Designing a minibinder against a kinesin light chain

How can a small protein cover a surface that is partly oily, partly polar and partly charged? Burying nonpolar side chains is generally favorable, but polar groups that lose their water need new partners. A helical site on the kinesin light chain of Rotaria sp. Silwood2 poses this problem for a 63-residue minibinder. Every structure and outcome here is computed, and none is measured.

Target sequence: MIKTDVLKYTDLNGALKDHEEALSIFEQSIPVGHQVVANCLTAMGSLYFINDRSDSALQCHLKALDLYRRTLSSDHINIADSFRNIRLNYWYMKNLTEALRFLNESLSIYRASCGPESEEMKLVEADIVKLNAEQKTVARIESVQDNFNEEQRSTTTLHFDTSSSFA

Starting binder: PTKEEILSFFEELDRELRAAGYVFGDMSPEELEQVAEAFLRFLEEKGIERITKESFQSFLESL

Predicted structure:
């Protein structure tokens, strides 16, 4: 399977390289359609988000990420930027698990590409600490304490849910 | 609509995104020209006269 997929892609590239006209067509198909669409999707996803359209923004950024991962090295900063933009959407949507996953992915790449002293690293590290604390608090309240302290902590749950309005 | 108007829209779009704190891949002037040409043809084919975020979104969705 893996060998077959590599041969398929390699044969297409090899054939186009051997033919000047065919090579030009391949470059039009791959660099323009793939890379340009990824860049445009990233810009559009960011526009959706600043217009409070987080679901649409997320879809655009996910599509852009997929295209970047197919065309760029796994440590490319555009991939980390995509992860960072995606985590904003998940965080806004209160999906802390996915937000944290994408932040950790971006951190790994920024560490390799920008170094530990970069502003990107500092911002991502601060957000990861905040998200970890939020996720830990939610998990503790909902799953662990409810399982064995129901009569003990229903007052806490009531205080949290009934004394605050839904956001 | 003209290609120059679309390129100006792209410049404003870039400034807006950067002002909001977003990061995204840079596009070369040639890539911007190619996207502007494709967007212009899309607008002409659809009979759309306004260059807006909505019409640009429709264009991107058509790719």
């Amino acid at each position: 399977m893996i060998k077959t997929d590599v041969l398929k892609y390699t044969d297409l590239n090899g054939a186009l390289k051997d033919h000047e006209e065919a090579l030009s067509i391949f470059e039009q198909s791959i660099p323009v359609g793939h890379q340009v669409v990824a860049n445009c999707l990233t810009a559009m996803g960011s526009l959706y988000f600043i217009n409070d359209r987080s679901d649409s923004a997320l879809q655009c950024h996910l599509k852009a990420l997929d295209l970047y991962r197919r065309t760029l090295s796994s440590d490319h900063i555009n991939i980390a930027d995509s992860f960072r933009n995606i985590r904003l959407n998940y965080w806004y949507m209160k999906n802390l698990t996915e937000a944290l996953r994408f932040l950790n992915e971006s951190l790994s790449i920024y560490r390799a590409s920008c170094g530990p002293e970069s502003e990107e690293m500092k911002l991502v590290e601060a957000d990861i600490v905040k998200l970890n604390a939020e996720q830990k608090t939610v998990a503790r309240i909902e799953s662990v304490q409810d399982n064995f302290n129901e009569e003990q902590r229903s007052t806490t749950t009531l205080h949290f849910d009934t004394s605050s309005s839904f956001a | 609509p003209t290609k120059e108007e679309i390129l100006s829209f792209f410049e404003e779009l870039d400034r807006e995104l950067r002002a909001a704190g977003y990061v995204f891949g840079d596009m070369s002037p040639e890539e911007l020209e190619q996207v502007a040409e494709a967007f212009l043809r899309f607008l002409e084919e659809k009979g759309i006269e306004r260059i807006t975020k909505e019409s640009f979104q429709s264009f991107l969705e058509s790719l």

At the start, the binder's first and third helices lie against a target stretch running from C40 to Y48. Its second helix meets target V36 and C40, and the loop after its first helix reaches target D81, N85 and L88. Each design is made from the running best, initially this starting binder.

Is the F24E variant expected to bind less well than the running best? Result: Yes, far weaker binding is predicted. Binder F24 sits in the loop and rests against target T42. With glutamate there, no reliable bound arrangement emerges. Trading an aromatic ring for a charge that prefers water is a plausible cause.

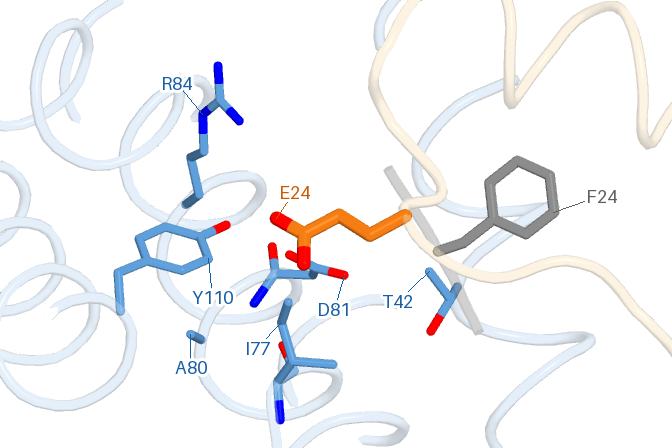
F24E laid onto the earlier pose, with the old side chain gray, the new one orange, and target residues including T42, I77 and D81 blue. The close-ups each come from a single predicted structure, whose polar contacts are dashed; a bond that most other predictions lack is treated as absent in the text.

Is this binder improved by Q57L? Result: It appears so; predicted binding strengthens. In the third helix, binder Q57 touches target Y48 and hydrogen bonds to it. Leucine gives up that bond but nestles against target M44, L47 and Y48, suggesting that nonpolar coverage is worth more here. The pose shifts, and binder L63 reaches target F26. Q57L is carried forward.

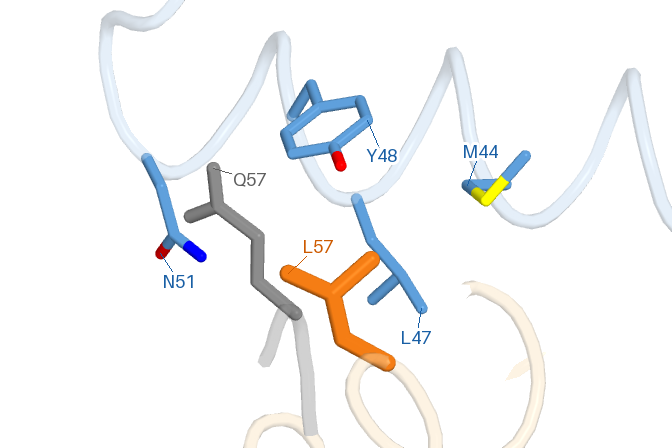
Q57L beside target M44, L47, Y48 and N51.

Evaluate L57I with L63F: better binder, worse binder, or equivalent? Result: A worse binder is predicted. Isoleucine, which branches closer to the backbone, keeps target L47 and Y48 but misses M44. At the binder's tail, phenylalanine loses the hold that L63 has on target F26 and C40. Either loss could matter.

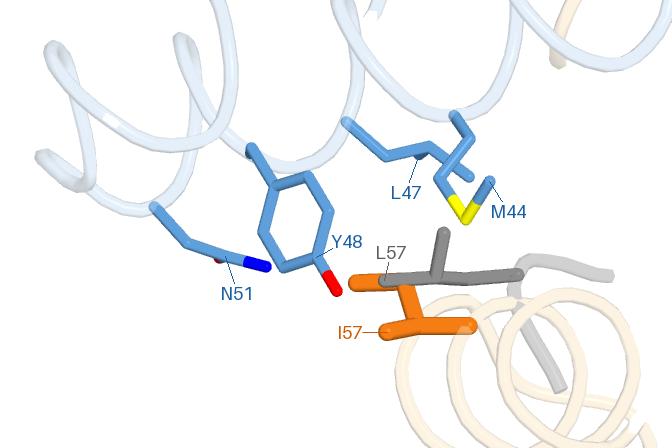
L57I with target M44, L47 and Y48.

Is it true, as a colleague thinks, that F42Y with L57I is predicted to bind more poorly than the running best? Result: Yes, the prediction agrees. Binder position 42, in the second helix, has no lasting target contact with either ring. Binder I57 again misses target M44. The repetition points toward leucine's shape being useful, although L57I is not tested alone.

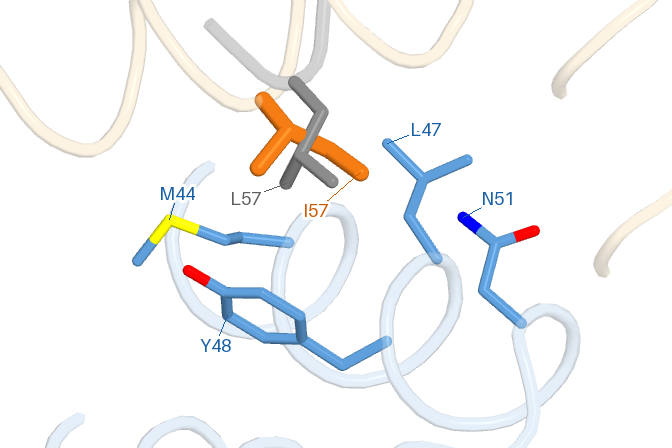
L57I near target M44, L47, Y48 and N51.

Would L60F be a step backward? Result: Yes, modelled binding worsens. Binder L60, in the third helix, fits against target C40, A43 and M44. Phenylalanine loses A43, and the design suffers even though binder L13 and L17 gain contact with target L47 and I50, respectively. The ring may be too bulky to settle here.

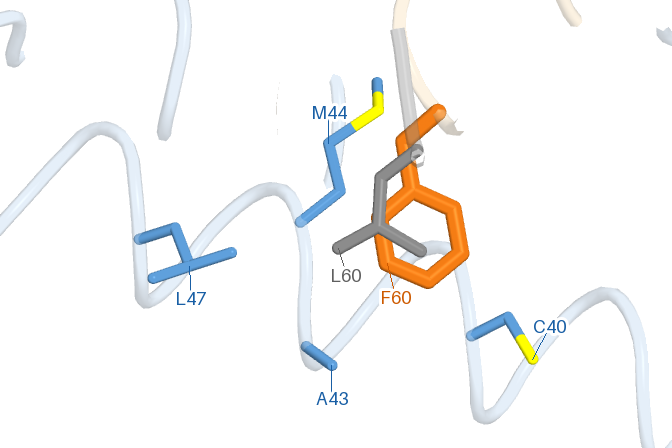
L60F among target C40, A43, M44 and L47.

Would G21Q with D26T be expected to bind more weakly than the running best, or more strongly? Result: Far more weakly, by prediction. Both positions lie in the binder's loop, where G21 grazes target N85, R87 and L88, and D26 grazes target Q35 and N39. The variant cannot be placed with confidence. Such faint contacts do not explain this, though the loop may need glycine's flexibility.

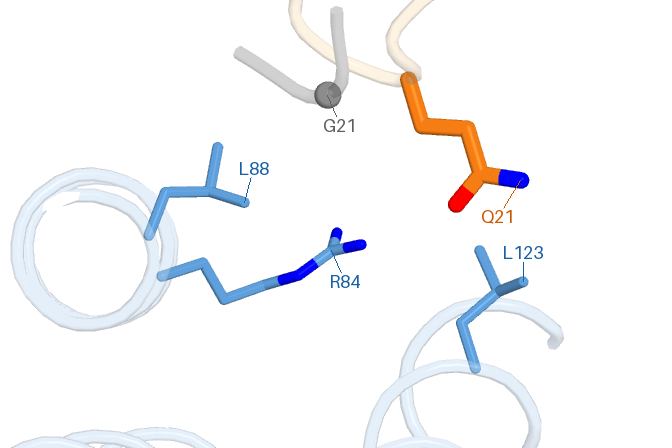
G21Q laid onto the earlier pose, near target R84, L88 and L123.

Is L17S with F56V expected to bind less well than the running best? Result: Yes, weaker binding is predicted. In the first helix, binder L17 leans on target S46, whereas serine only brushes S46 and I50. In the third, binder position 56 still meets target L47. The pose shifts, and binder G25 loses a backbone hydrogen bond to target N39. Shrinking two large nonpolar side chains may loosen the fit.

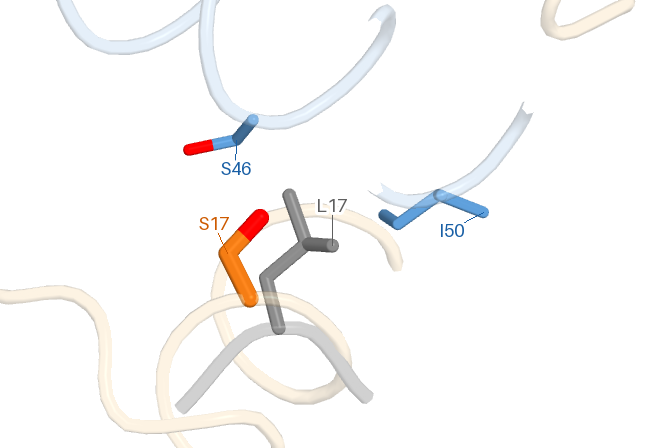
L17S beside target S46 and I50.

Is this binder improved by F42W with E61N? Result: It appears not; computed binding worsens. Binder position 42 still has no stable partner on the target. In the third helix, binder N61 keeps the hydrogen bond that E61 makes to target Y48 but no longer lies against that residue. The shorter side chain may be responsible, or tryptophan may disturb the binder's fold.

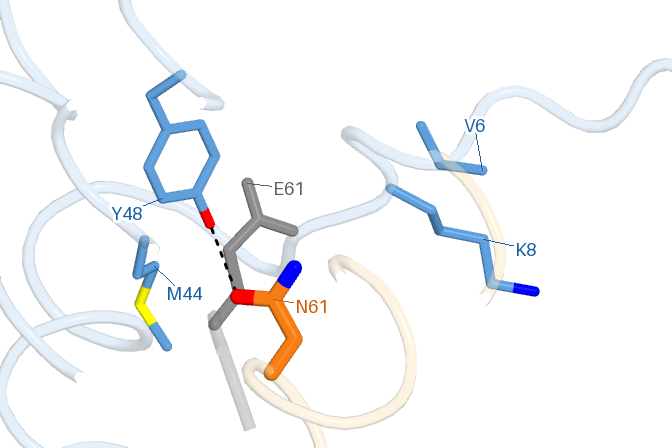
E61N with target V6, K8, M44 and Y48.

Evaluate R41Q with L60Q: better, worse, or equivalent? Result: A far worse binder is predicted. Binder R41, in the second helix, has no regular target contact, while L60 covers target C40, A43 and M44. The variant finds no convincing pose. A polar amide on that nonpolar patch is the likelier cause, though the changes are not separated.

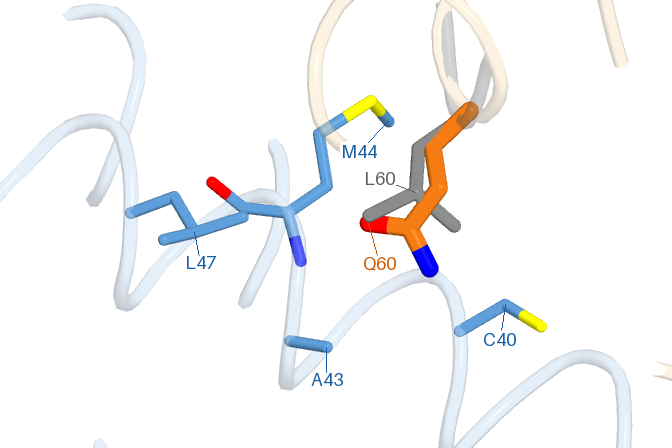
L60Q laid onto the earlier pose, among target C40, A43, M44 and L47.

A colleague suspects that E30N is predicted to bind more poorly than the running best; is that so? Result: No, computed binding is comparable. Neither glutamate nor asparagine at this position in the binder's second helix engages the target steadily, which probably explains the indifference. The change is not kept.

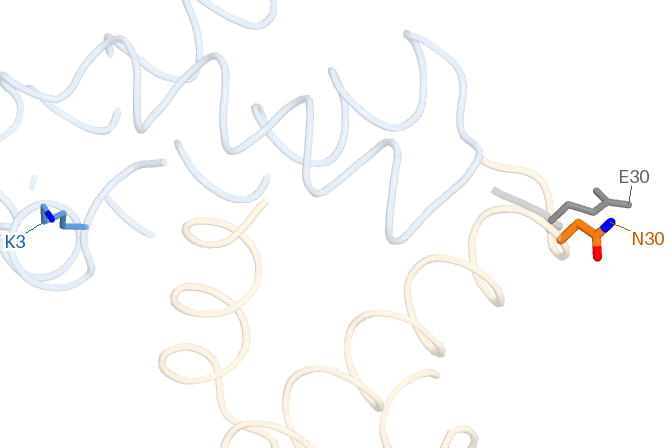
E30N with target K3.

Would L13V with S62D be a step backward? Result: Yes, binding is expected to worsen. Binder position 13, in the first helix, skims target L47 either way, and position 62, in the third, holds no contact. Neighboring binder E61 stops resting against target Y48, so the effect may be indirect. Contacts at the changed positions do not account for it.

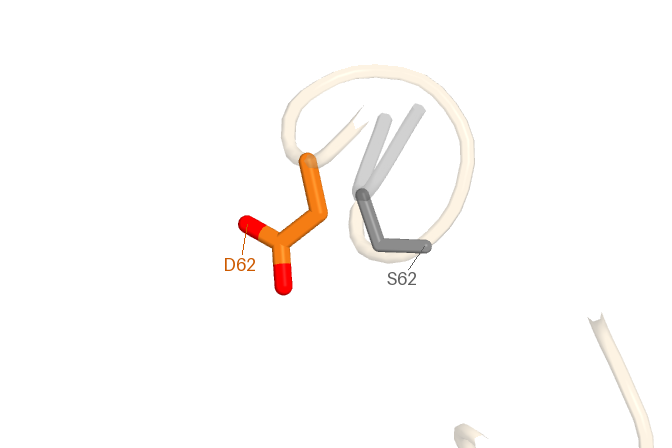
S62D, with no target residue close enough to draw.

Would A38I be expected to bind more weakly than the running best, or more strongly? Result: Probably neither; the predictions are roughly equal. In the binder's second helix, isoleucine reaches target I30, where alanine has no firm contact. An added contact need not bring a net gain, and A38I is left behind.

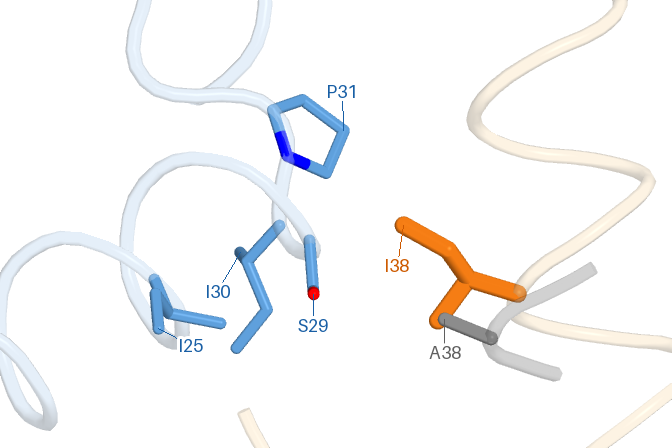
A38I near target I25, S29, I30 and P31.

Is Y22T with D26R expected to bind less well than the running best? Result: No; much better binding is predicted. In the loop, binder Y22 spreads over target S46, F49, H61, N85 and L88. The smaller threonine instead hydrogen bonds to target S46 and N85. Binder D26 hardly reaches the target, but arginine lies along target I77 and forms salt bridges with D81 and E120.

The pose shifts, and the backbone hydrogen bond of binder V23 moves from target N85 to S46. Better matching of polar groups and charges probably drives the gain, though this design alone cannot divide the credit. Both changes join Q57L in the running best.

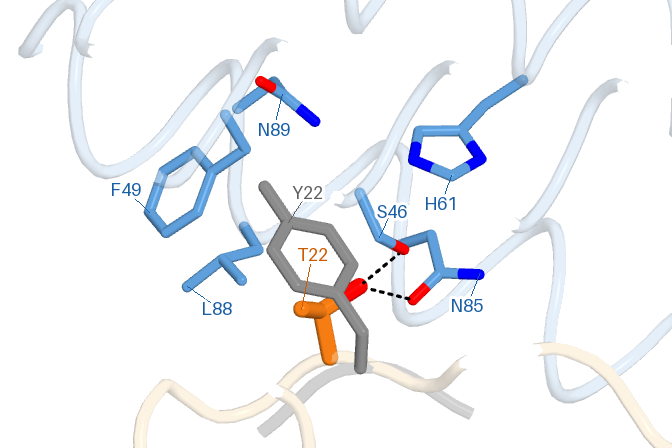
Y22T among target S46, F49, H61, N85 and L88.

Is this binder improved by V23I with R26D? Result: It appears not; predicted binding worsens greatly. Aspartate at binder position 26 loses target I77 and the salt bridges to D81 and E120, whose negative charge it shares. The pose shifts, and binder I23 and T22 both lack the earlier hydrogen bonds to target S46. Either change could contribute.

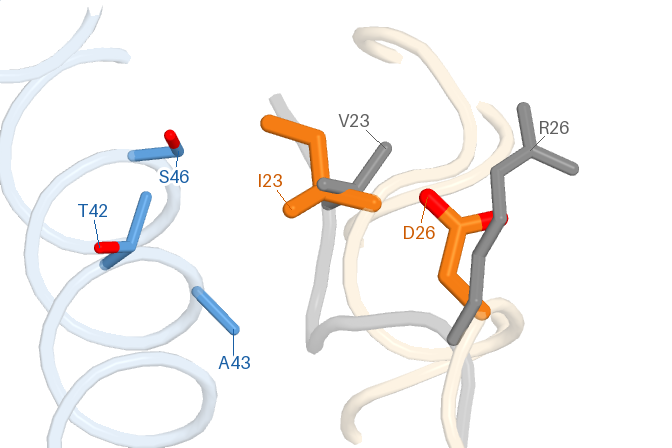
V23I and R26D, with the old binder laid onto the new pose, near target T42, A43 and S46.

Evaluate V23L with G25P: better, worse, or equivalent? Result: A better binder is predicted. Binder L23 keeps the backbone hydrogen bond to target S46, adds one to N85, and rests on D81 and R84. Where binder G25 only grazes target T42, proline sits against N39, T42 and A43, and its ring may also stiffen the loop.

Binder G21 gains a backbone hydrogen bond to target R87, while binder F24 and M27 let go of target A43 and C40, respectively. The gain belongs to the pair of changes, and both are carried forward.

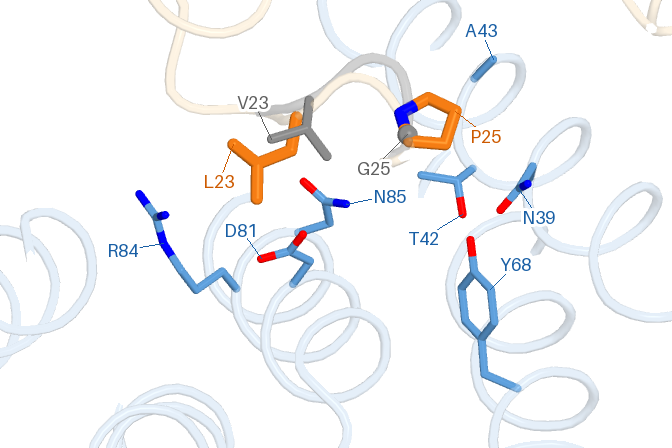
V23L and G25P with target N39, T42, A43, D81, R84 and N85.

Is a colleague justified in thinking that R26D alone is predicted to bind more poorly than the running best? Result: Yes, modelled binding is far poorer. Binder D26 merely brushes target N39 and N78, giving up arginine's contacts with I77, D81 and E120. Binder G21 also loses its bond to target R87. This isolates position 26 and supports the inference that the acidic patch favors a long, positive side chain.

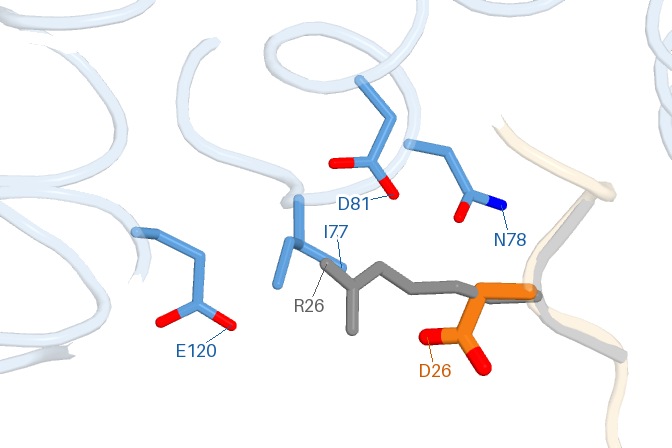
R26D beside target I77, N78, D81 and E120.

Would T22Y be a step backward? Result: Yes, modelled binding worsens sharply. Tyrosine regains broad contact, including target H61 and L88, and hydrogen bonds to target N89. However, threonine's bonds to target S46 and N85 vanish, as does the backbone bond from binder L23 to target S46. In this loop, well-placed hydrogen bonds seem to outweigh a large ring.

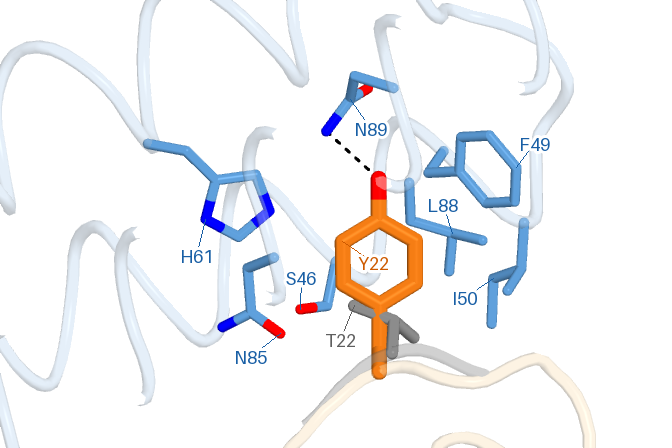
T22Y among target S46, F49, H61, N85, L88 and N89.

Would L23P with R26D be expected to bind more weakly than the running best, or more strongly? Result: Much weaker binding is predicted. Binder P23 loses leucine's contacts, including the backbone bonds to target S46 and N85, perhaps partly because proline has no backbone NH to donate. Binder D26 again forfeits the salt bridges, and the pose shifts. Since R26D is very costly alone, proline's share is unknown.

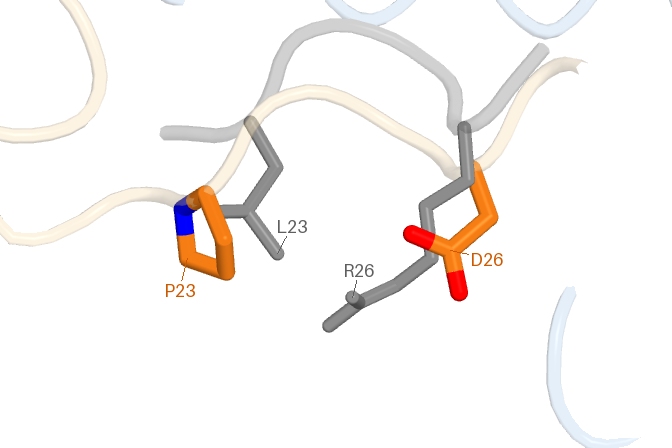
L23P and R26D, with the old binder laid onto the new pose and no target residue close enough to draw.

The best design overall carries Y22T, V23L, G25P, D26R and Q57L. It is predicted to bind far better than the start, with a confidently modelled interface.

Final binder: PTKEEILSFFEELDRELRAAGTLFPRMSPEELEQVAEAFLRFLEEKGIERITKESFLSFLESL

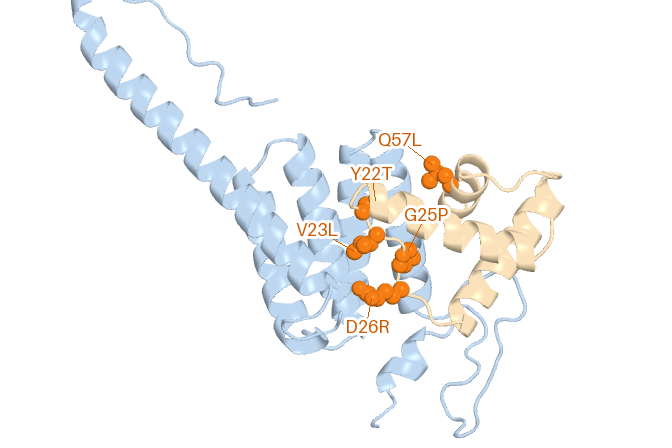
The whole final complex, with the target pale blue, the binder pale orange, and side chains that differ from the start as orange spheres.

What, then, does this target want? On its nonpolar stretch of C40, A43, M44, L47 and Y48, the predictions favor leucines at binder positions 57 and 60, flanked by F56 and by E61, which hydrogen bonds to target Y48. Binder L13 and L17 extend the coverage toward target I50.

In the binder's loop, the predictions favor a small hydrogen-bonding threonine at 22 for target S46 and N85, and arginine at 26 for target D81 and E120. Each is supported by a single-change reversal. Binder L23 and P25 help as a pair, and the backbone at 21 and 23 supplies further hydrogen bonds.

The predictions argue against glutamate at binder position 24, aspartate at 26, aromatic bulk at 22 or 60, and glutamine at 57. Less certainly, because the evidence comes from paired changes, they also discourage isoleucine at 57, a polar residue at 60, smaller side chains at 17 and 56, and replacing G21.